The target was a glutaredoxin domain-containing protein from Geotrichum candidum.

Target sequence: MANQQLRAKIEATIKEFPVVVYSKSYCPYCQRTKALLRSLDVEGLKVFELDTLGDEGKQIQDELYEITGQRTVPNIFIGGKHIGGNSDLQQLESSGKLKDLLKEAGAL

Starting nanobody, numbered sequentially along its chain: QVQLVESGGGLVQAGGSLRLSCAASGSTLSDYDSGWYRQAPGKQRELVAAIGVRGGIDYADSVKGRFTLSRDNAKNTVYLQMNSLKPEDTAVYYCNVHAYEDYWGQGTQVTVSS

This is the structural model for those sequences.
């Protein structure tokens, strides 16, 4: 019951915003992700700092694991698609694919 | 309990090669970002290379083209192939698994002599 409601909220968020990053404010991997996305001036970036949300932040992280198979932050979605973590995002940029994906999502 | 066992460090002359290994137990590496950081004396620990849950690899600019990160999921092991080594690569290399908490190996010394 609680997991179903939380899953619905997460899925709605991922659909609503072109770029969603589930993050923790102290995490160096999350900082690398946010720095890259900010350097590209993306529109519709929604960041959730899970470490500031108490128990709900932990529940979100657990539910993201159930949805995606990824337990960790950053947990990144672009255009409703699960991108993965920082290393996955960085490879999209270095391979020249990130900007196209952002344009398809309406974030550029 | 996550345990990370590093091996493969040592002394090598400039231009040489080393291969670092990190075998994990207590967690499945493919569920997490994992890889290698390094720390030279008097410097902050810095990323060398990490592989993500979807297989993307983030290399530090200073090692691109010289180092190759790979992961063997069947052996639950991540490898760093280091070619064309330079004295500037001298550091303690740490295996990292980025989970809810970061897990670190004890470190393996890499020393590159000129």
């Amino acid at each position: 019951m609680a997991n179903q409601q939380l899953r619905a909220k997460i899925e709605a968020t991922i659909k609503e915003f072109p770029v969603v990053v589930y993050s923790k404010s102290y995490c160096p991997y999350c900082q690398r992700t946010k720095a890259l996305l900010r350097s590209l001036d993306v529109e519709g970036l929604k960041v959730f700092e899970l470490d500031t949300l108490g128990d709900e932040g932990k529940q979100i992280q657990d539910e993201l694991y159930e949805i995606t198979g990824q337990r960790t932050v950053p947990n990144i979605f672009i255009g409703g698609k699960h991108i993965g973590g920082n290393s996955d995002l960085q490879q999209l940029e270095s391979s020249g694919k990130l900007k196209d994906l952002l344009k398809e999502a309406g974030a550029l | 309990q996550v345990q990370l066992v590093e091996s493969g460090g040592g002394l090598v002359q400039a231009g040489g090669s080393l291969r670092l290994s990190c075998a994990a137990s207590g967690s499945t590496l493919s569920d997490y970002d994992s890889g290698w950081y390094r720390q030279a004396p008097g410097k902050q620990r810095e990323l060398v290379a990490a592989i993500g849950v979807r297989g993307g690899i983030d290399y530090a600019d200073s090692v691109k083209g010289r180092f190759t990160l790979s992961r063997d999921n069947a052996k639950n092991t991540v490898y760093l192939q280091m070619n064309s080594l330079k004295p500037e690569d001298t550091a303690v290399y740490y295996c990292n698994v980025h989970a809810y908490e970061d897990y670190w190996g004890q470190g393996t010394q890499v020393t590159v002599s000129s």

Every structure and every verdict on binding came from a prediction of the interface, not from measurement.

The first step made the nanobody edits Arg54→Lys + Tyr100→Gly. Arg54, in CDR2, had rested against the target's Ile83, Gly84 and Asp88, while Tyr100, in CDR3, had touched target Gln61 and hydrogen-bonded to Asp62. The pair ranked better and became the reference. Lys54 kept a backbone hydrogen bond to target Asp88 and added a bond to the backbone of His82, whereas Gly100 made no lasting contact. The new bond may have helped, but neither edit was tested alone.

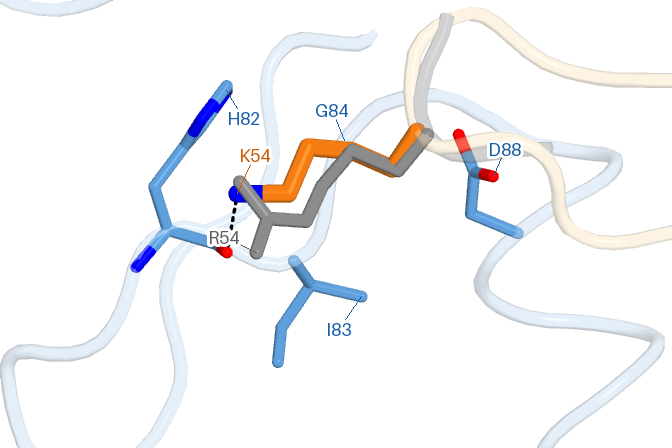
Arg54→Lys beside target His82, Ile83, Gly84 and Asp88, with the old side chain gray, the new one orange and target residues blue. Here and below, any dashes link polar atoms that lie close in one sampled model; the text follows the consensus of the predictions, so the two can differ.

Ile51→Asn + Gly56→His followed, both in CDR2. Ile51 had only grazed target Ser87, and the backbone of Gly56 had hydrogen-bonded to target Asp88. This variant ranked far lower than the reference. It could not be placed reliably on the target, so no contacts explained the loss, though crowding at position 56 or a disturbed loop was plausible.

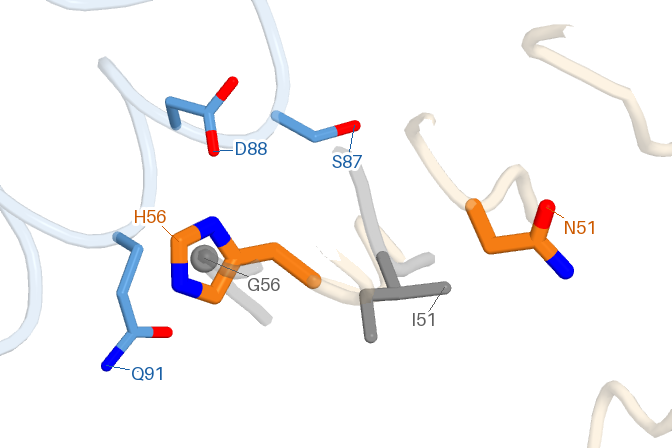
Ile51→Asn + Gly56→His with target Ser87, Asp88 and Gln91.

His98→Gln changed a CDR3 residue that had lain against target Tyr29 and hydrogen-bonded to the backbone of Val73. The edit was predicted to diminish binding. Gln98 still touched Tyr29 and even bonded to it, but the link to Val73 was gone. A bond to the tyrosine was apparently a poor substitute for one to the target's main chain.

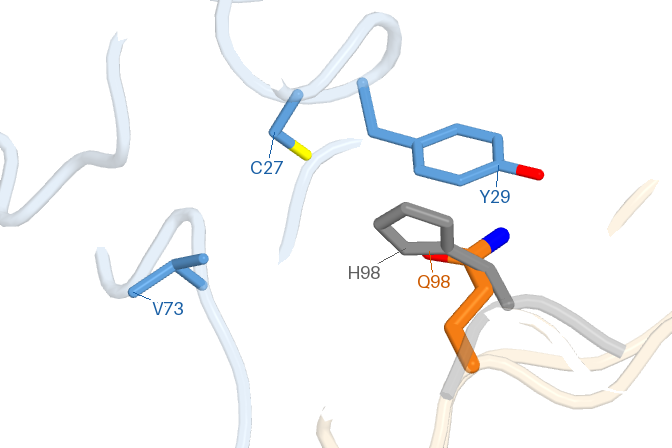
His98→Gln with target Cys27, Tyr29 and Val73.

The next step combined Lys54→Arg + Asn96→Phe. Lys54 had bonded to target His82 and Asp88, and Asn96, in CDR3, to target Tyr29. The result ranked worse. Arg54 spread over the target strand from His82 to Gly84 without the His82 hydrogen bond. Phe96 scarcely reached Tyr29, and the nanobody's Tyr37 also lost its bond to that residue. The missing polar contacts probably mattered, although the cost could not be divided between the edits.

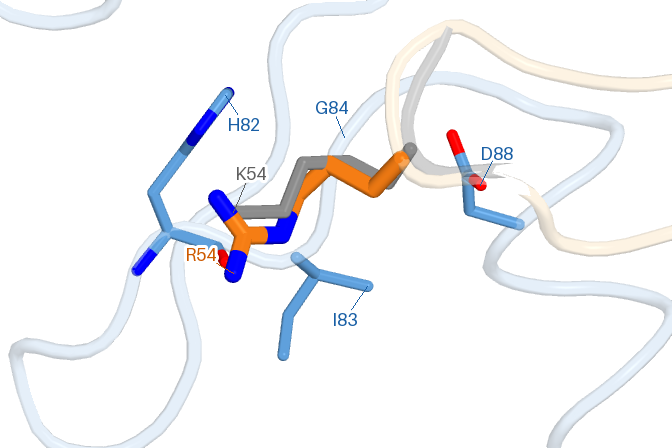
Lys54→Arg with target His82, Ile83, Gly84 and Asp88.

His98→Val returned to the histidine that linked target Tyr29 and Val73, and it ranked lower than the reference. Val98 retained the contact with Tyr29, but its hydrocarbon side chain could not hydrogen-bond to Val73. As with glutamine, that missing bond was the likely cause, and extra packing elsewhere did not compensate.

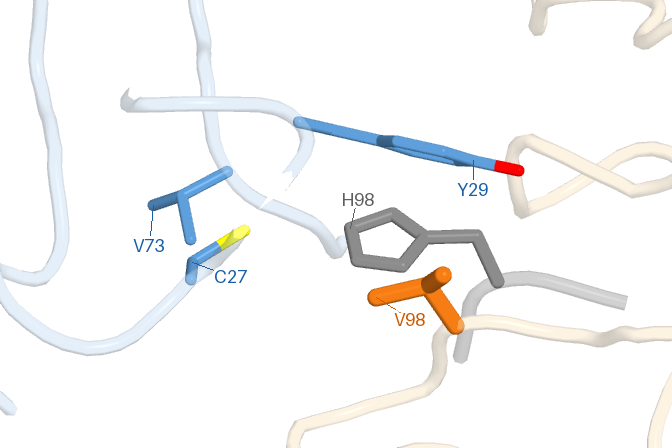
His98→Val with target Cys27, Tyr29 and Val73.

In CDR1, Asp33→Asn replaced a residue that had touched target Tyr29 and bonded to both the side chain and backbone of Ser87, close to the like charge of Asp88. The edit was predicted to diminish binding greatly, and no dependable model of the complex emerged. Target Ser87 lay in the first turn of a helix, where exposed backbone NH groups tend to welcome a carboxylate. That attraction may have outweighed any repulsion from Asp88.

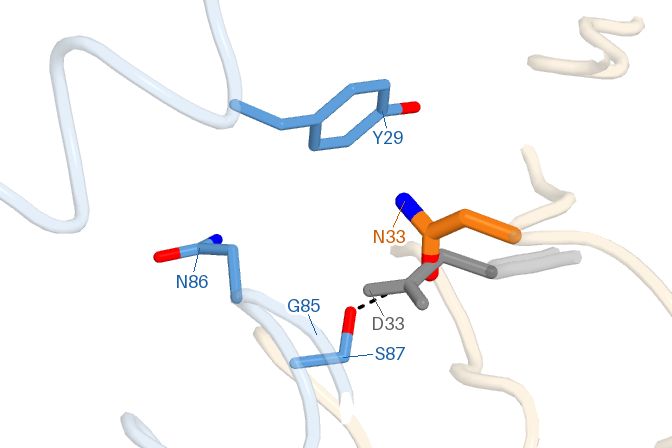
Asp33→Asn with target Tyr29, Gly85, Asn86 and Ser87.

Gly56→Asp + Ile57→Phe altered two neighbors in CDR2. Gly56 had bonded through its backbone to target Asp88, and Ile57 had brushed target Gln91. The variant ranked far worse, with its placement left uncertain. An acid beside Asp88 or the added bulk could have been responsible.

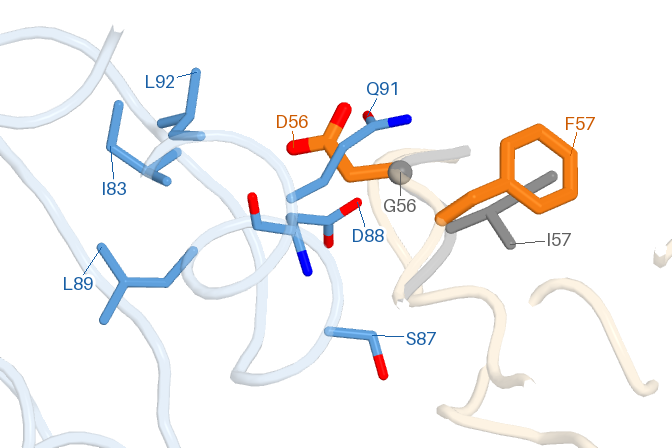
Gly56→Asp + Ile57→Phe laid onto the reference pose, near target Ser87, Asp88, Gln91 and Leu92.

Asp58→Tyr + His98→Gln came next. Asp58, in CDR2, had leaned on target Ser87 and Gln90, while His98 had engaged target Tyr29 and Val73. Together the edits ranked far lower and gave no trustworthy bound arrangement. Because His98→Gln alone had cost less, the large, uncharged tyrosine at position 58 probably added to the damage.

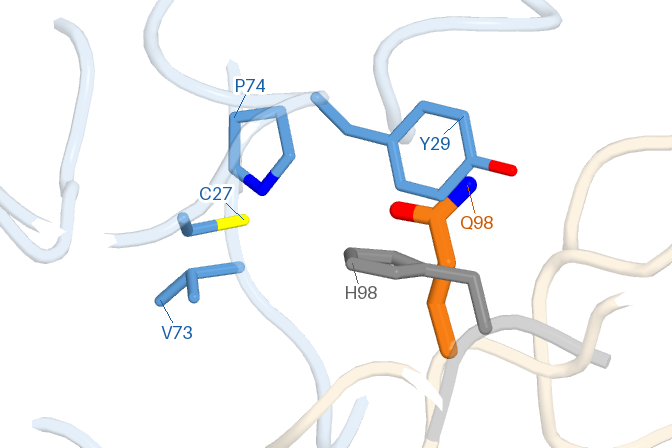
His98→Gln with target Cys27, Tyr29, Val73 and Pro74.

Another step paired Asp31→Lys + Gly56→Glu. Asp31, in CDR1, had made only glancing contact with target Thr72, whereas Gly56 had supplied its backbone bond to target Asp88. Predicted binding diminished sharply. With no reliable complex to inspect, this step could not separate the charge reversal from the loss of glycine.

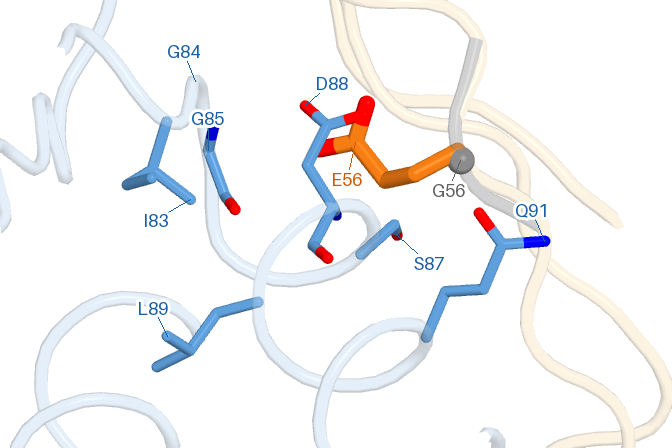
Gly56→Glu laid onto the reference pose, near target Ile83, Ser87, Asp88 and Gln91.

Asp33→Trp put a large aromatic ring where aspartate had met target Tyr29 and bonded to Ser87. It ranked far worse, and the nanobody found no convincing position on the target. Bulk may have contributed, but the similar result with the smaller asparagine pointed to the missing carboxylate as the shared problem.

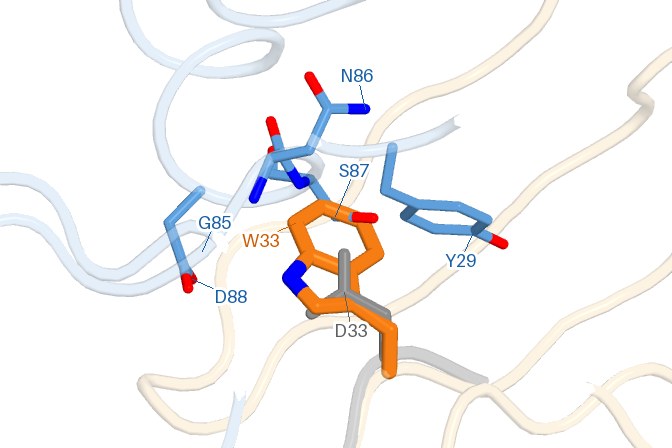
Asp33→Trp laid onto the reference pose, near target Tyr29, Asn86, Ser87 and Asp88.

Gly56→Glu was then made alone, at the residue whose backbone had bonded to target Asp88. The variant ranked far lower, again without a reliable placement. This edit was therefore sufficient for a large loss, and the effect of Asp31→Lys remained unknown. Variants carrying histidine, aspartate or glutamate here had all fared badly, suggesting that the loop needed glycine's small size or backbone freedom. The acids may also have been repelled by Asp88.

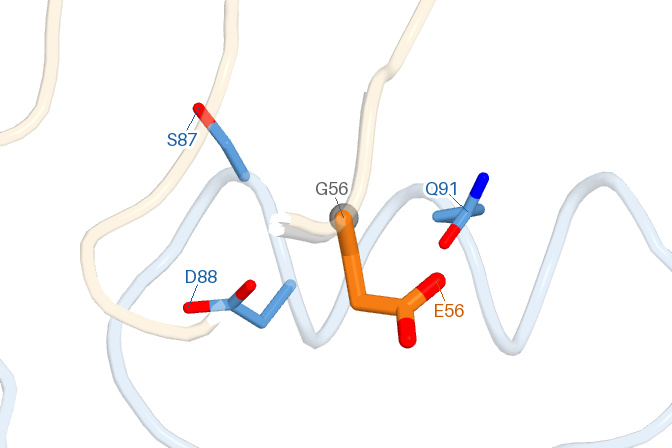
Gly56→Glu laid onto the reference pose, near target Ser87, Asp88 and Gln91.

Gly52→Thr added a branched side chain to a CDR2 position that had lightly touched target Ser87 and Asp88. The edit was predicted to diminish binding severely. No credible complex was obtained, but threonine plausibly left the loop too little room to approach the target helix.

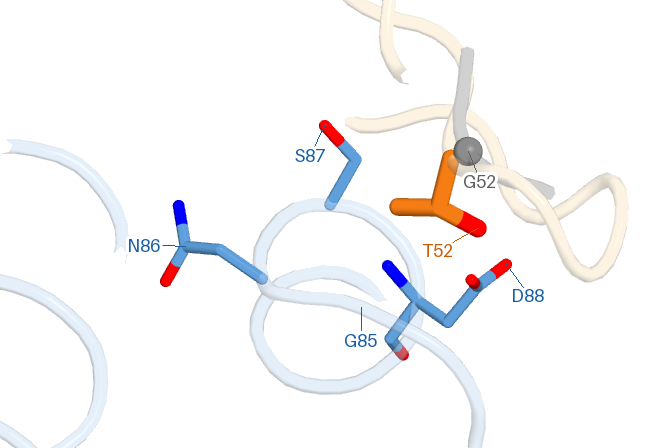
Gly52→Thr laid onto the reference pose, near target Gly85, Asn86, Ser87 and Asp88.

Asp33→Glu lengthened the acid that had touched target Tyr29 and bonded to Ser87 near Asp88. This edit was predicted to boost binding and was carried into the new reference. Glu33 kept the Tyr29 contact and the Ser87 bonds, gained a bond to the backbone of target Asn86, and no longer sat close to the charge of Asp88. The backbone of the nanobody's Ala50 also bonded to Ser87. The extra methylene probably seated the carboxylate better at the start of the helix, preserving the charge that asparagine and tryptophan had removed.

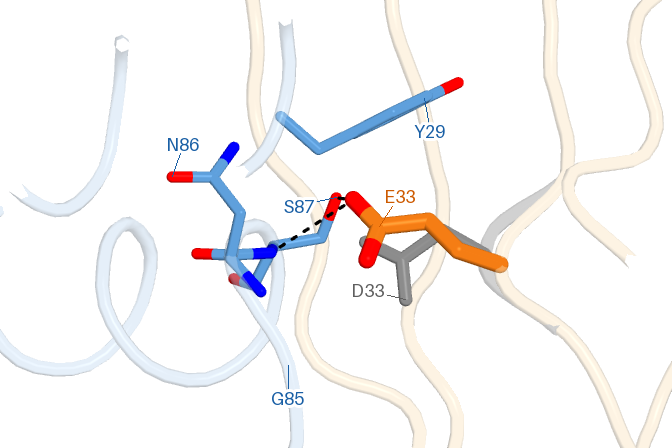
Asp33→Glu with target Tyr29, Gly85, Asn86 and Ser87.

Gly55→Glu + Gly100→Asp introduced acids into CDR2 and CDR3. The backbone of Gly55 had bonded to target Asp88, and Gly100 had hardly reached target Thr72. The pair ranked higher and became the reference. Glu55 simply kept the backbone bond, while Asp100 formed a hydrogen bond to target Gln61. That added bond was a plausible source of the gain, though the edits were not separated. Unlike its neighbor at 56, position 55 accommodated glutamate.

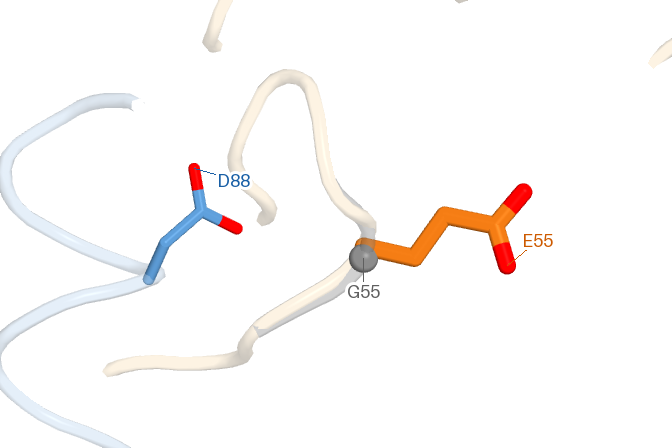
Gly55→Glu with target Asp88.

Tyr32→Pro + Ala50→Arg changed CDR1 and CDR2 together. Tyr32 had rested on target Thr72, and Ala50 had skimmed target Tyr29 and Ser87. The combination ranked far worse. Pro32 held no steady contact, and although Arg50 lay against Tyr29 and bonded to it, the nanobody's Glu33 and Tyr37 both lost their packing there. Arginine may have displaced useful neighbors, or proline may have distorted CDR1.

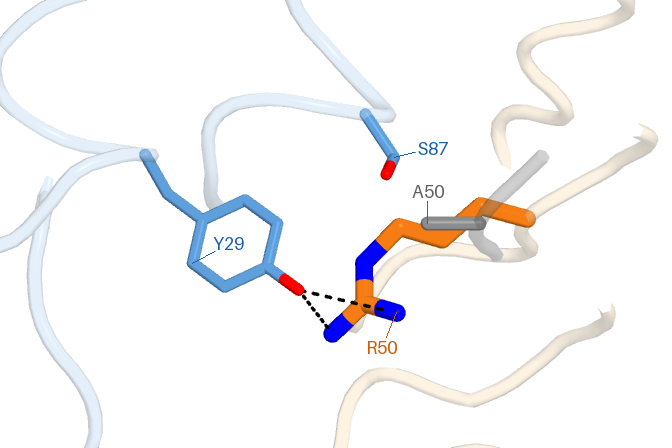
Ala50→Arg with target Tyr29 and Ser87.

Val53→Arg + His98→Phe replaced two residues with several partners. Val53, in CDR2, had touched target Gln70 and Gly84 and bonded through its backbone to Asp88, while His98 had linked target Tyr29 and Val73. This variant ranked far lower. Arg53 kept the Gln70 contact and reached the backbone of target Gly69, but both it and the nanobody's Glu55 lost their backbone bonds to Asp88. Phe98 nestled against target Cys27, Tyr29 and Val73 without the histidine's hydrogen bond. The new contacts seemingly could not repay the lost bonds, whichever edit cost more.

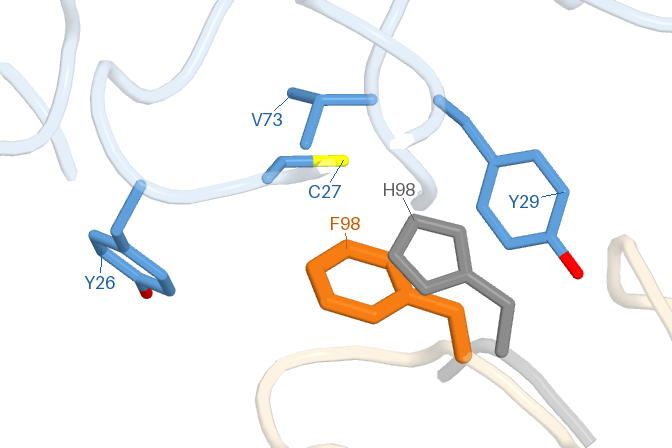
His98→Phe with target Tyr26, Cys27, Tyr29 and Val73.

The best design overall carried Asp33→Glu + Arg54→Lys + Gly55→Glu + Tyr100→Asp. It ranked far better than the starting nanobody, and its interface was predicted with moderate confidence.

Final sequence: QVQLVESGGGLVQAGGSLRLSCAASGSTLSDYESGWYRQAPGKQRELVAAIGVKEGIDYADSVKGRFTLSRDNAKNTVYLQMNSLKPEDTAVYYCNVHADEDYWGQGTQVTVSS

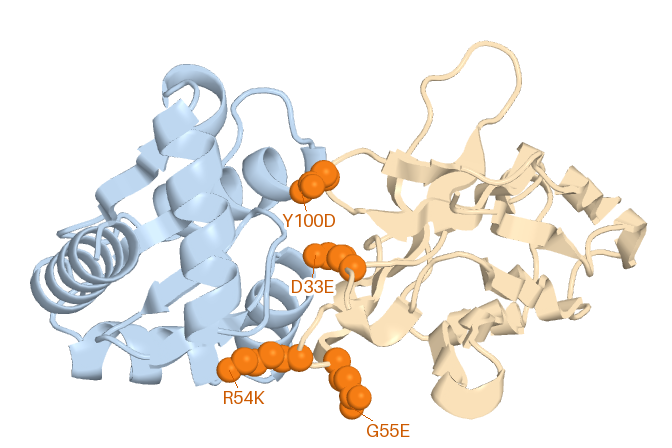
The whole final complex, with the target pale blue, the nanobody pale orange and side chains that differ from the start as orange spheres.

The predictions favored a binder that gripped the start of the target helix at Asn86, Ser87 and Asp88. This called for a carboxylate at nanobody position 33, preferably glutamate, and a CDR2 whose backbone bonded to target Asp88 from positions 53 to 56, with glycine kept at 52 and 56. Nearby, the nanobody's Asp58 formed a salt bridge with target Arg32. A second patch surrounded target Tyr29 with the nanobody's Tyr37, Asn96 and His98, and of the residues tried at 98, only histidine also bonded to the backbone of target Val73. The nanobody's Lys54, Glu55 and Asp100 belonged to the favored design, although each arrived in a paired edit.

The changes to avoid were removing the charge at nanobody position 33, adding side chains at 52 or 56, and giving up the histidine's hydrogen bond at 98. On the weaker evidence of paired edits, the predictions also disfavored proline at 32 and bulky replacements at 50, 53, 58 and 96.